# Refining a minibinder against a CBM20 domain-containing protein

The starting design was a 76-residue minibinder that laid its first strand alongside a strand of its target, a CBM20 domain-containing protein from Pentapetalae, and rested a helix against the neighboring loop. All structures and binding outcomes here were computed, and none came from an experiment.

Target sequence: MVNLGLFSSSRTVRSITVSFGIPYFTHWGQNILVCGSEPVLGSWNVKKGLLLSPSHQDNELIWTGSIPVSVGFECEYNYYVVDENKNVLRVEAGKKRKLVLPDGAEDGQLVALHDLWQVLPDPDSS

Starting binder: MIKDPDYQPIMEVQKGAGDKTVILYIYIDKDGLFNFVLYVRGRPVEWLVTENSERAFRRGLARMQRVFDREWRKLQ

Predicted complex (target, then binder):
Amino acid sequence: MVNLGLFSSSRTVRSITVSFGIPYFTHWGQNILVCGSEPVLGSWNVKKGLLLSPSHQDNELIWTGSIPVSVGFECEYNYYVVDENKNVLRVEAGKKRKLVLPDGAEDGQLVALHDLWQVLPDPDSS
Amino acid sequence: MIKDPDYQPIMEVQKGAGDKTVILYIYIDKDGLFNFVLYVRGRPVEWLVTENSERAFRRGLARMQRVFDREWRKLQ
Repeated sequence: MVNLGLFSSSRTVRSITVSFGIPYFTHWGQNILVCGSEPVLGSWNVKKGLLLSPSHQDNELIWTGSIPVSVGFECEYNYYVVDENKNVLRVEAGKKRKLVLPDGAEDGQLVALHDLWQVLPDPDSS
Repeated sequence: MIKDPDYQPIMEVQKGAGDKTVILYIYIDKDGLFNFVLYVRGRPVEWLVTENSERAFRRGLARMQRVFDREWRKLQ
């Protein structure tokens, strides 16, 4: 009988990690925050939103943060510039973003989003 | 894999580490179409192109997620 230490018990919990990522330069004391429709993103209460962490990659300041979600998770969200007390200094222009994940995603999956700050009207103009 | 400024990456779905990885990379090409490219161990194995609409995105994602899951199981 051998237990290799890498043999984990069967994990059937459906858990997906969603990682937000957005390049944006800020001044001292300013942070990027994600607020959205679901409780894990504050239910549109910015004070309860997800505060992102900055990192430098090449010549860019990239803000990232992640949440665990269930398969089939959907939400709307926006990016905000906030001060140290989560007061809103700027909100992303345009329509609220949609996040859609399919049913059937398996446990341990990472979904990394590549967002760009929206400063122009919705491109679906006619 | 796509560093061309004419392409707009939008999402990566991945599982695994090192040389046992499956990555579904999704971007908008220069013609404005969604491209879904599945990589297994760093090599492209499936490629789907769809119109740029929410319905097409959902259908493409669902289809490619199934391929993603199948390829992941083969690596185990």

Binder residues I10, E12 and Q14 made backbone hydrogen bonds with target H114, A112 and L110, respectively. Between them, M11 lay against target V111 and L113, and V13 against target Q109 and V111. From the helix, L61 and Q65 met target P102, while K15, D69 and R73 of the binder gathered around target E106.

## Design 1: V13->L

In a word, the prediction for V13->L was worse. Valine had touched target Q109 and V111, whereas leucine kept only V111, and binder Q14 stopped packing against target L110. The longer side chain may have fitted less easily in this setting. The starting design remained the running best.

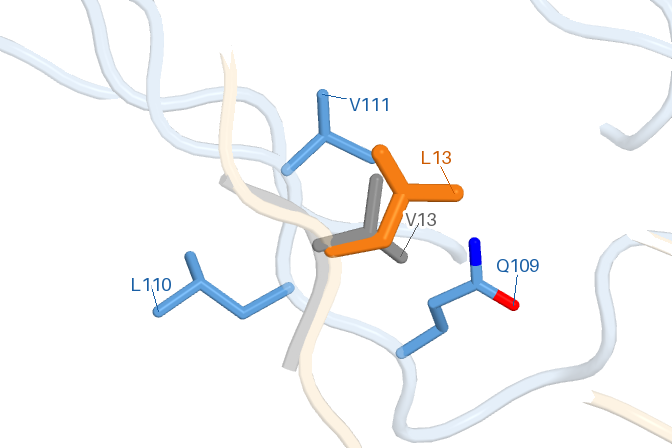
V13->L beside target Q109, L110 and V111, with the old side chain gray, the new one orange and target residues blue. Each close-up shows one of several predicted models, with close polar atoms joined by dashes; the text follows the consensus of the predictions, so the two can differ.

## Design 2: V13->Q

The V13->Q form was predicted to grip the target far less tightly. No reliable pose emerged, so its contacts could not be read. A polar amide was probably a poor substitute for valine against the nonpolar target V111.

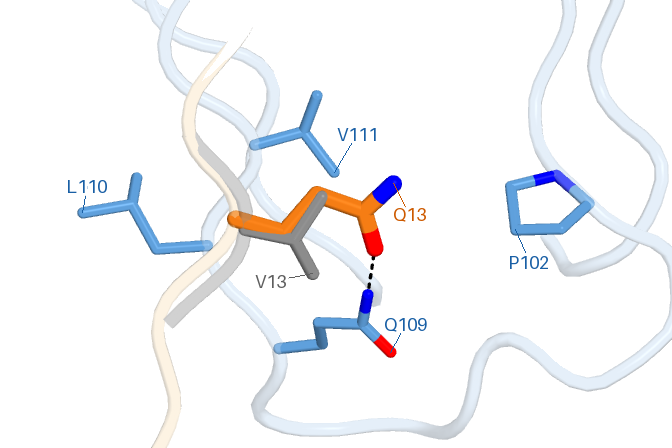
V13->Q with target P102, Q109, L110 and V111.

## Design 3: F68->L

The F68->L variant was modelled to bind more tightly than the running best, and took its place. Phenylalanine had rested on target Q109, which leucine only grazed. Binder V13 gained target P102, although Q14 lost its packing against target L110 and K15 let go of target D107 and G108. Removing the bulky ring may have let nearby residues settle against the loop.

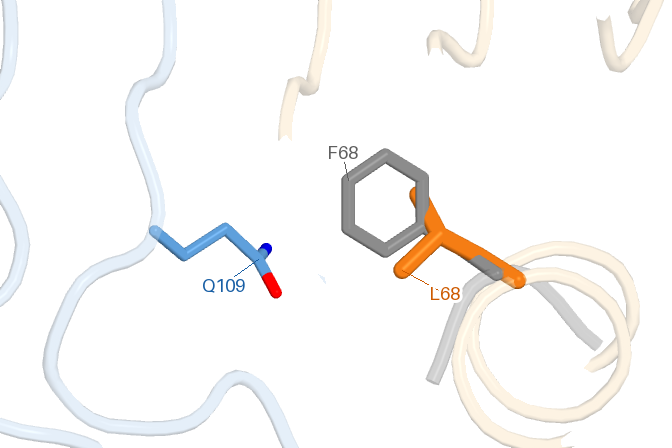
F68->L beside target Q109.

## Design 4: Q14->M

With Q14->M, predicted binding held about level. Methionine kept the backbone hydrogen bond to target L110 and added packing there, but binder V13 lost target P102. Gain and loss may have cancelled, and the replacement was not kept.

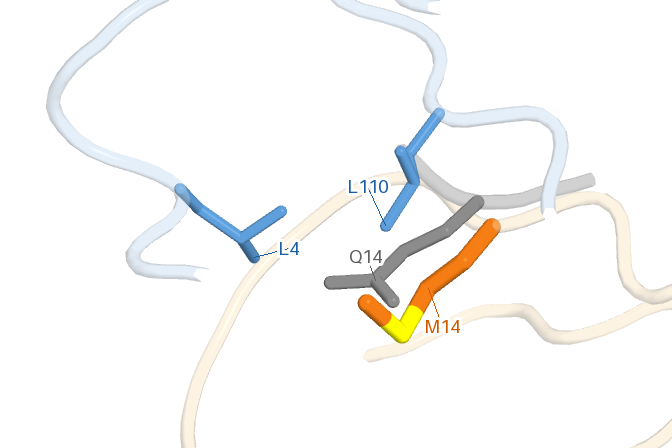
Q14->M with target L4 and L110.

## Design 5: K15->S

The computed effect of K15->S was, in a word, neutral. Lysine's salt bridge to target E106 and packing against Q109 gave way to a hydrogen bond with Q109. Binder D69 also bonded to that glutamine, while V13 and L61 lost some packing. The salt bridge thus seemed replaceable, though lysine stayed.

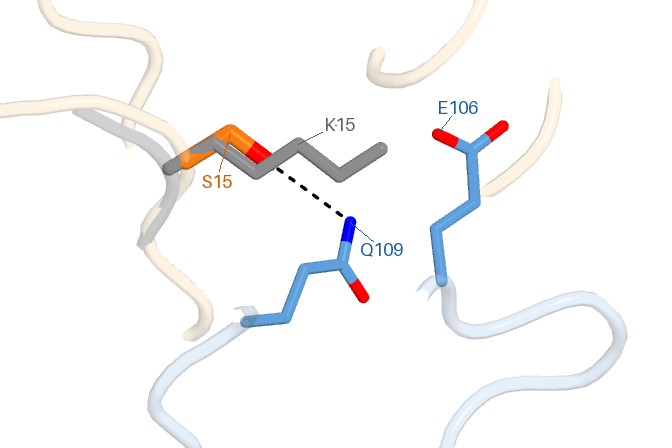
K15->S with target E106 and Q109.

## Design 6: D69->N

The D69->N form was predicted to hold the target more tightly. Aspartate had placed a negative charge near target E106. Asparagine, similar in size but uncharged, hydrogen-bonded to E106 and the backbone of target G104, and binder K15 regained its bond to target D107. Relief of charge repulsion was a likely cause. The running best now carried F68->L + D69->N.

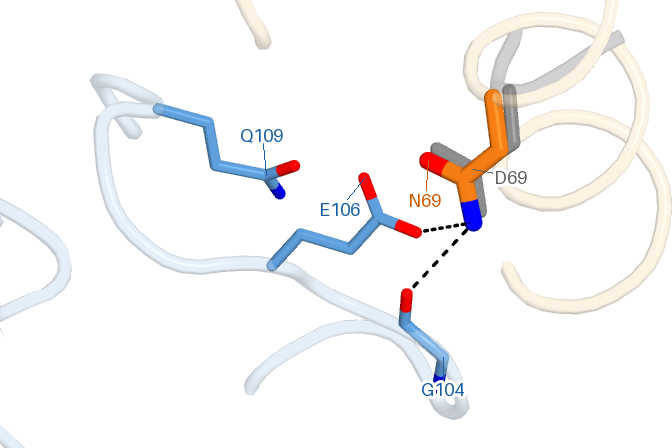
D69->N with target G104, E106 and Q109.

## Design 7: Q65->S

The modelled Q65->S complex was far weaker than the running best. Glutamine had spanned target P102, G104 and A105 and hydrogen-bonded to Q109, but serine reached only P102. Binder K15 and N69 also lost hydrogen bonds to the loop. Serine was apparently too short to fill this site.

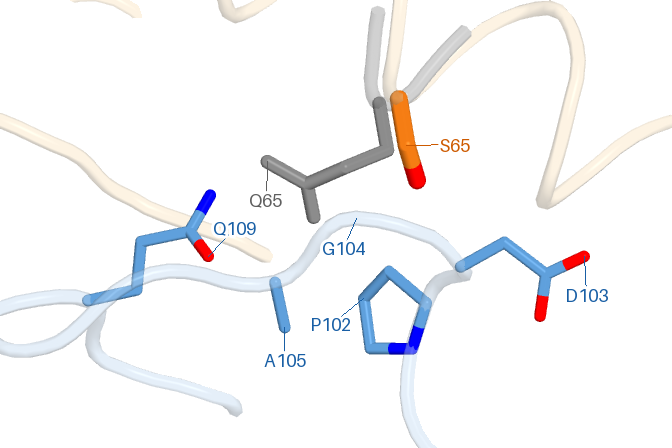
Q65->S with target P102, D103, G104, A105 and Q109.

## Design 8: L68->Q

With L68->Q, predicted binding worsened sharply. Glutamine hydrogen-bonded to target Q109, which leucine had hardly reached, and binder Q8 gained target L116, so the contacts did not explain the drop. One possibility was that sheltering a polar group from water cost more than the new bond repaid.

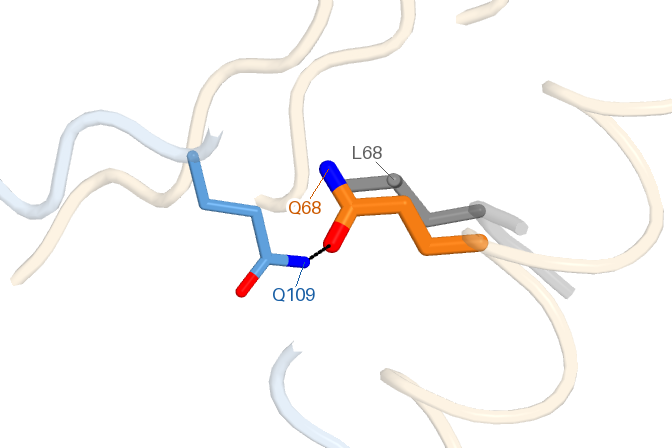
L68->Q beside target Q109.

## Design 9: L61->A + A62->T

One word summed up the prediction for L61->A + A62->T: neutral. Alanine at 61 still met target P102, and threonine at 62 turned a glancing touch on target D103 into packing. The larger residue may have compensated for the smaller, but neither was tested alone, and neither was kept.

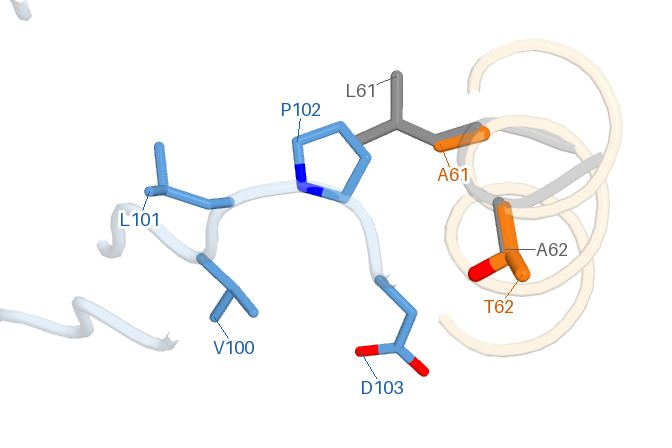
L61->A + A62->T with target V100, L101, P102 and D103.

## Design 10: V13->L + Q14->I

The V13->L + Q14->I form was expected to grip about as tightly as the running best, which stood. Position 13 traded target Q109 for P102 and kept V111, while isoleucine added packing to the backbone bond with target L110. Binder K15 and N69 lost hydrogen bonds to the loop. Leucine had fared worse in design 1, and either its new neighbor or the intervening helix replacements could have made the difference.

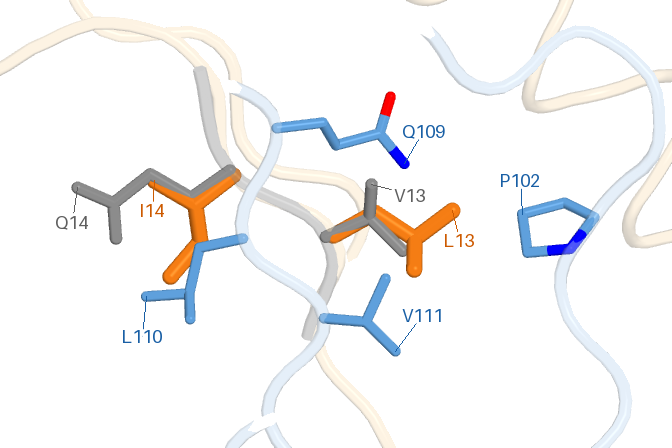
V13->L + Q14->I with target P102, Q109, L110 and V111.

## Design 11: K15->R + Q65->V

The K15->R + Q65->V variant was computed to bind less tightly than the running best. Arginine preserved lysine's links to target E106 and D107. Valine kept target P102 and G104 but lost A105 and the hydrogen bond to Q109, which binder N69 picked up. Given the serine result, the short side chain at 65 was the likelier cause, though the pair did not isolate it.

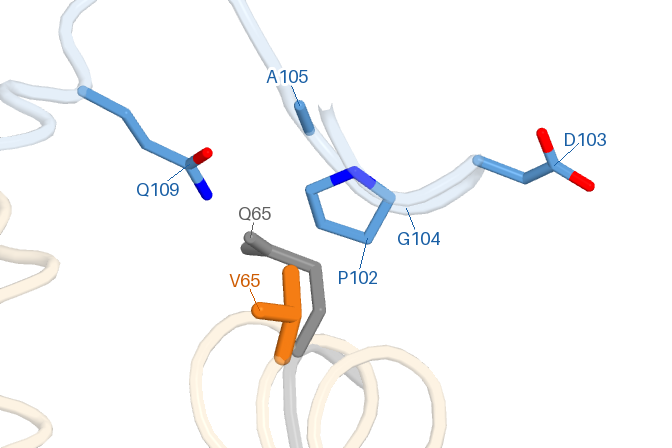
Q65->V with target P102, D103, G104, A105 and Q109.

## Design 12: E12->P

With E12->P, predicted binding fell steeply. Glutamate had paired with the backbone of target A112 and hydrogen-bonded to target H114, but the variant could not be placed with confidence. Proline lacks a backbone amide hydrogen and restricts the chain's shape, so it probably disrupted the strand pairing.

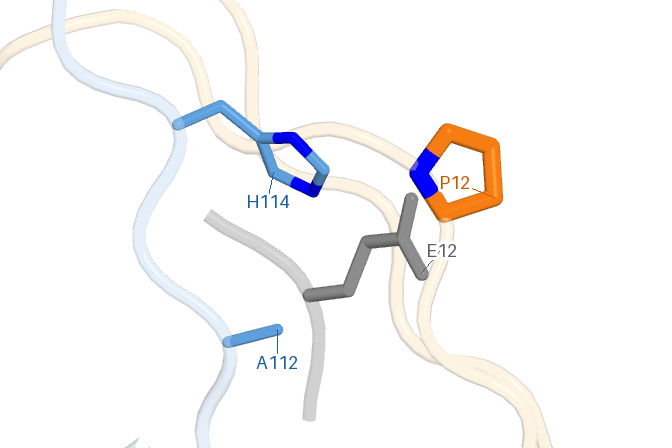
E12->P laid onto the earlier design's pose, with target A112 and H114.

## Design 13: E54->D + L68->I

For E54->D + L68->I, the computed verdict was neutral. Aspartate formed a salt bridge with target K98, which glutamate had only brushed in the running best. Isoleucine, like leucine, scarcely met target Q109. Binder V13 lost target Q109 and N69 lost its bond to target E106, perhaps offsetting the bridge. The pair was set aside.

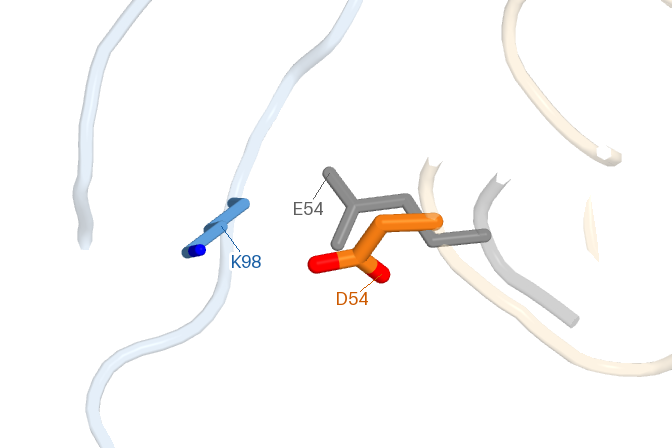
E54->D beside target K98.

## Design 14: Q65->H + N69->K

The Q65->H + N69->K form gripped about as tightly in the predictions, and was not adopted. Histidine reproduced glutamine's contacts and added a hydrogen bond to the backbone of target D103. Lysine kept the bond to target G104 and lay against E106 without hydrogen-bonding to it. Together they suggested that other polar residues with enough reach could serve this loop.

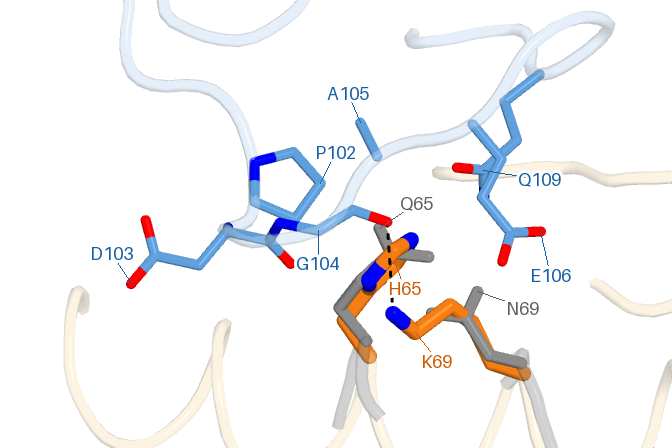
Q65->H + N69->K with target P102 through E106 and Q109.

## Design 15: M11->R

The M11->R variant was predicted to bind far less tightly than the running best. Methionine had nestled against target V111 and L113, whereas arginine found no lasting contact and the binder took a different pose. This hydrophobic patch probably could not accommodate a charge.

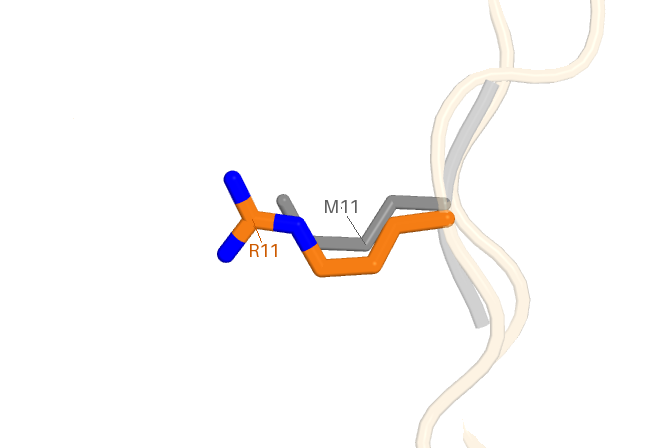
M11->R with the old binder laid onto the new pose and no target residue near enough to draw.

## Design 16: P9->L + K20->R

With P9->L + K20->R, predicted binding improved, and both were kept. Leucine lay against target H114 as proline had, loop position 20 made no stable target contact before or after, and binder K15 lost its bond to target D107. These contacts did not explain the gain. Leucine may have suited the strand better, but neither replacement could be credited alone.

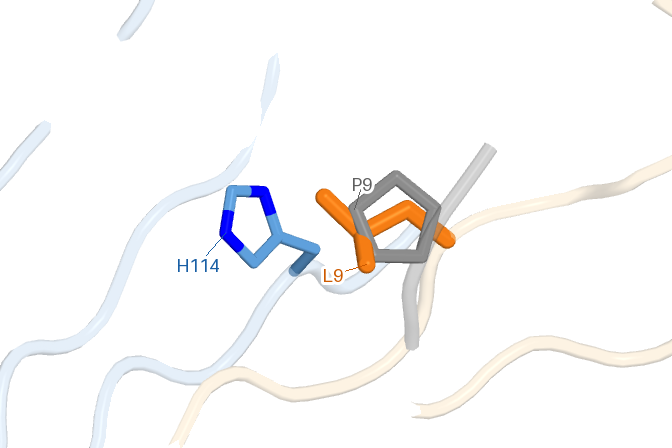
P9->L beside target H114.

## The final design

The best design overall carried P9->L + K20->R + F68->L + D69->N. It was predicted to bind far better than the start, with a confidently modelled interface.

Final binder: MIKDPDYQLIMEVQKGAGDRTVILYIYIDKDGLFNFVLYVRGRPVEWLVTENSERAFRRGLARMQRVLNREWRKLQ

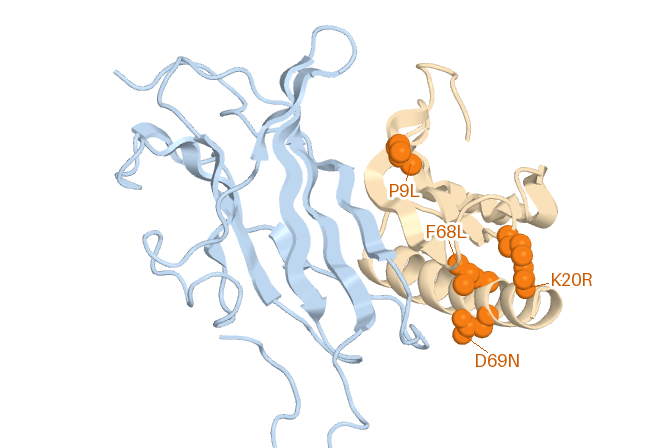
The final complex, with the target pale blue, the binder pale orange and the replaced side chains as orange spheres.

## What this target wants

The predictions favored an intact binder strand, with positions 10, 12 and 14 pairing with target H114, A112 and L110. Between them, nonpolar M11 and V13 covered the patch around target V111. On the helix, they favored a polar side chain at 65 long enough to span the loop and bond to target Q109, an aliphatic residue such as leucine at 68, and a hydrogen-bond donor without negative charge at 69, near target G104 and E106. Side chains at binder positions 14 and 15 appeared more forgiving.

The predictions argued against arginine at 11, proline at 12, glutamine at 13 or 68, a short side chain at 65, and an acid at 69 facing target E106.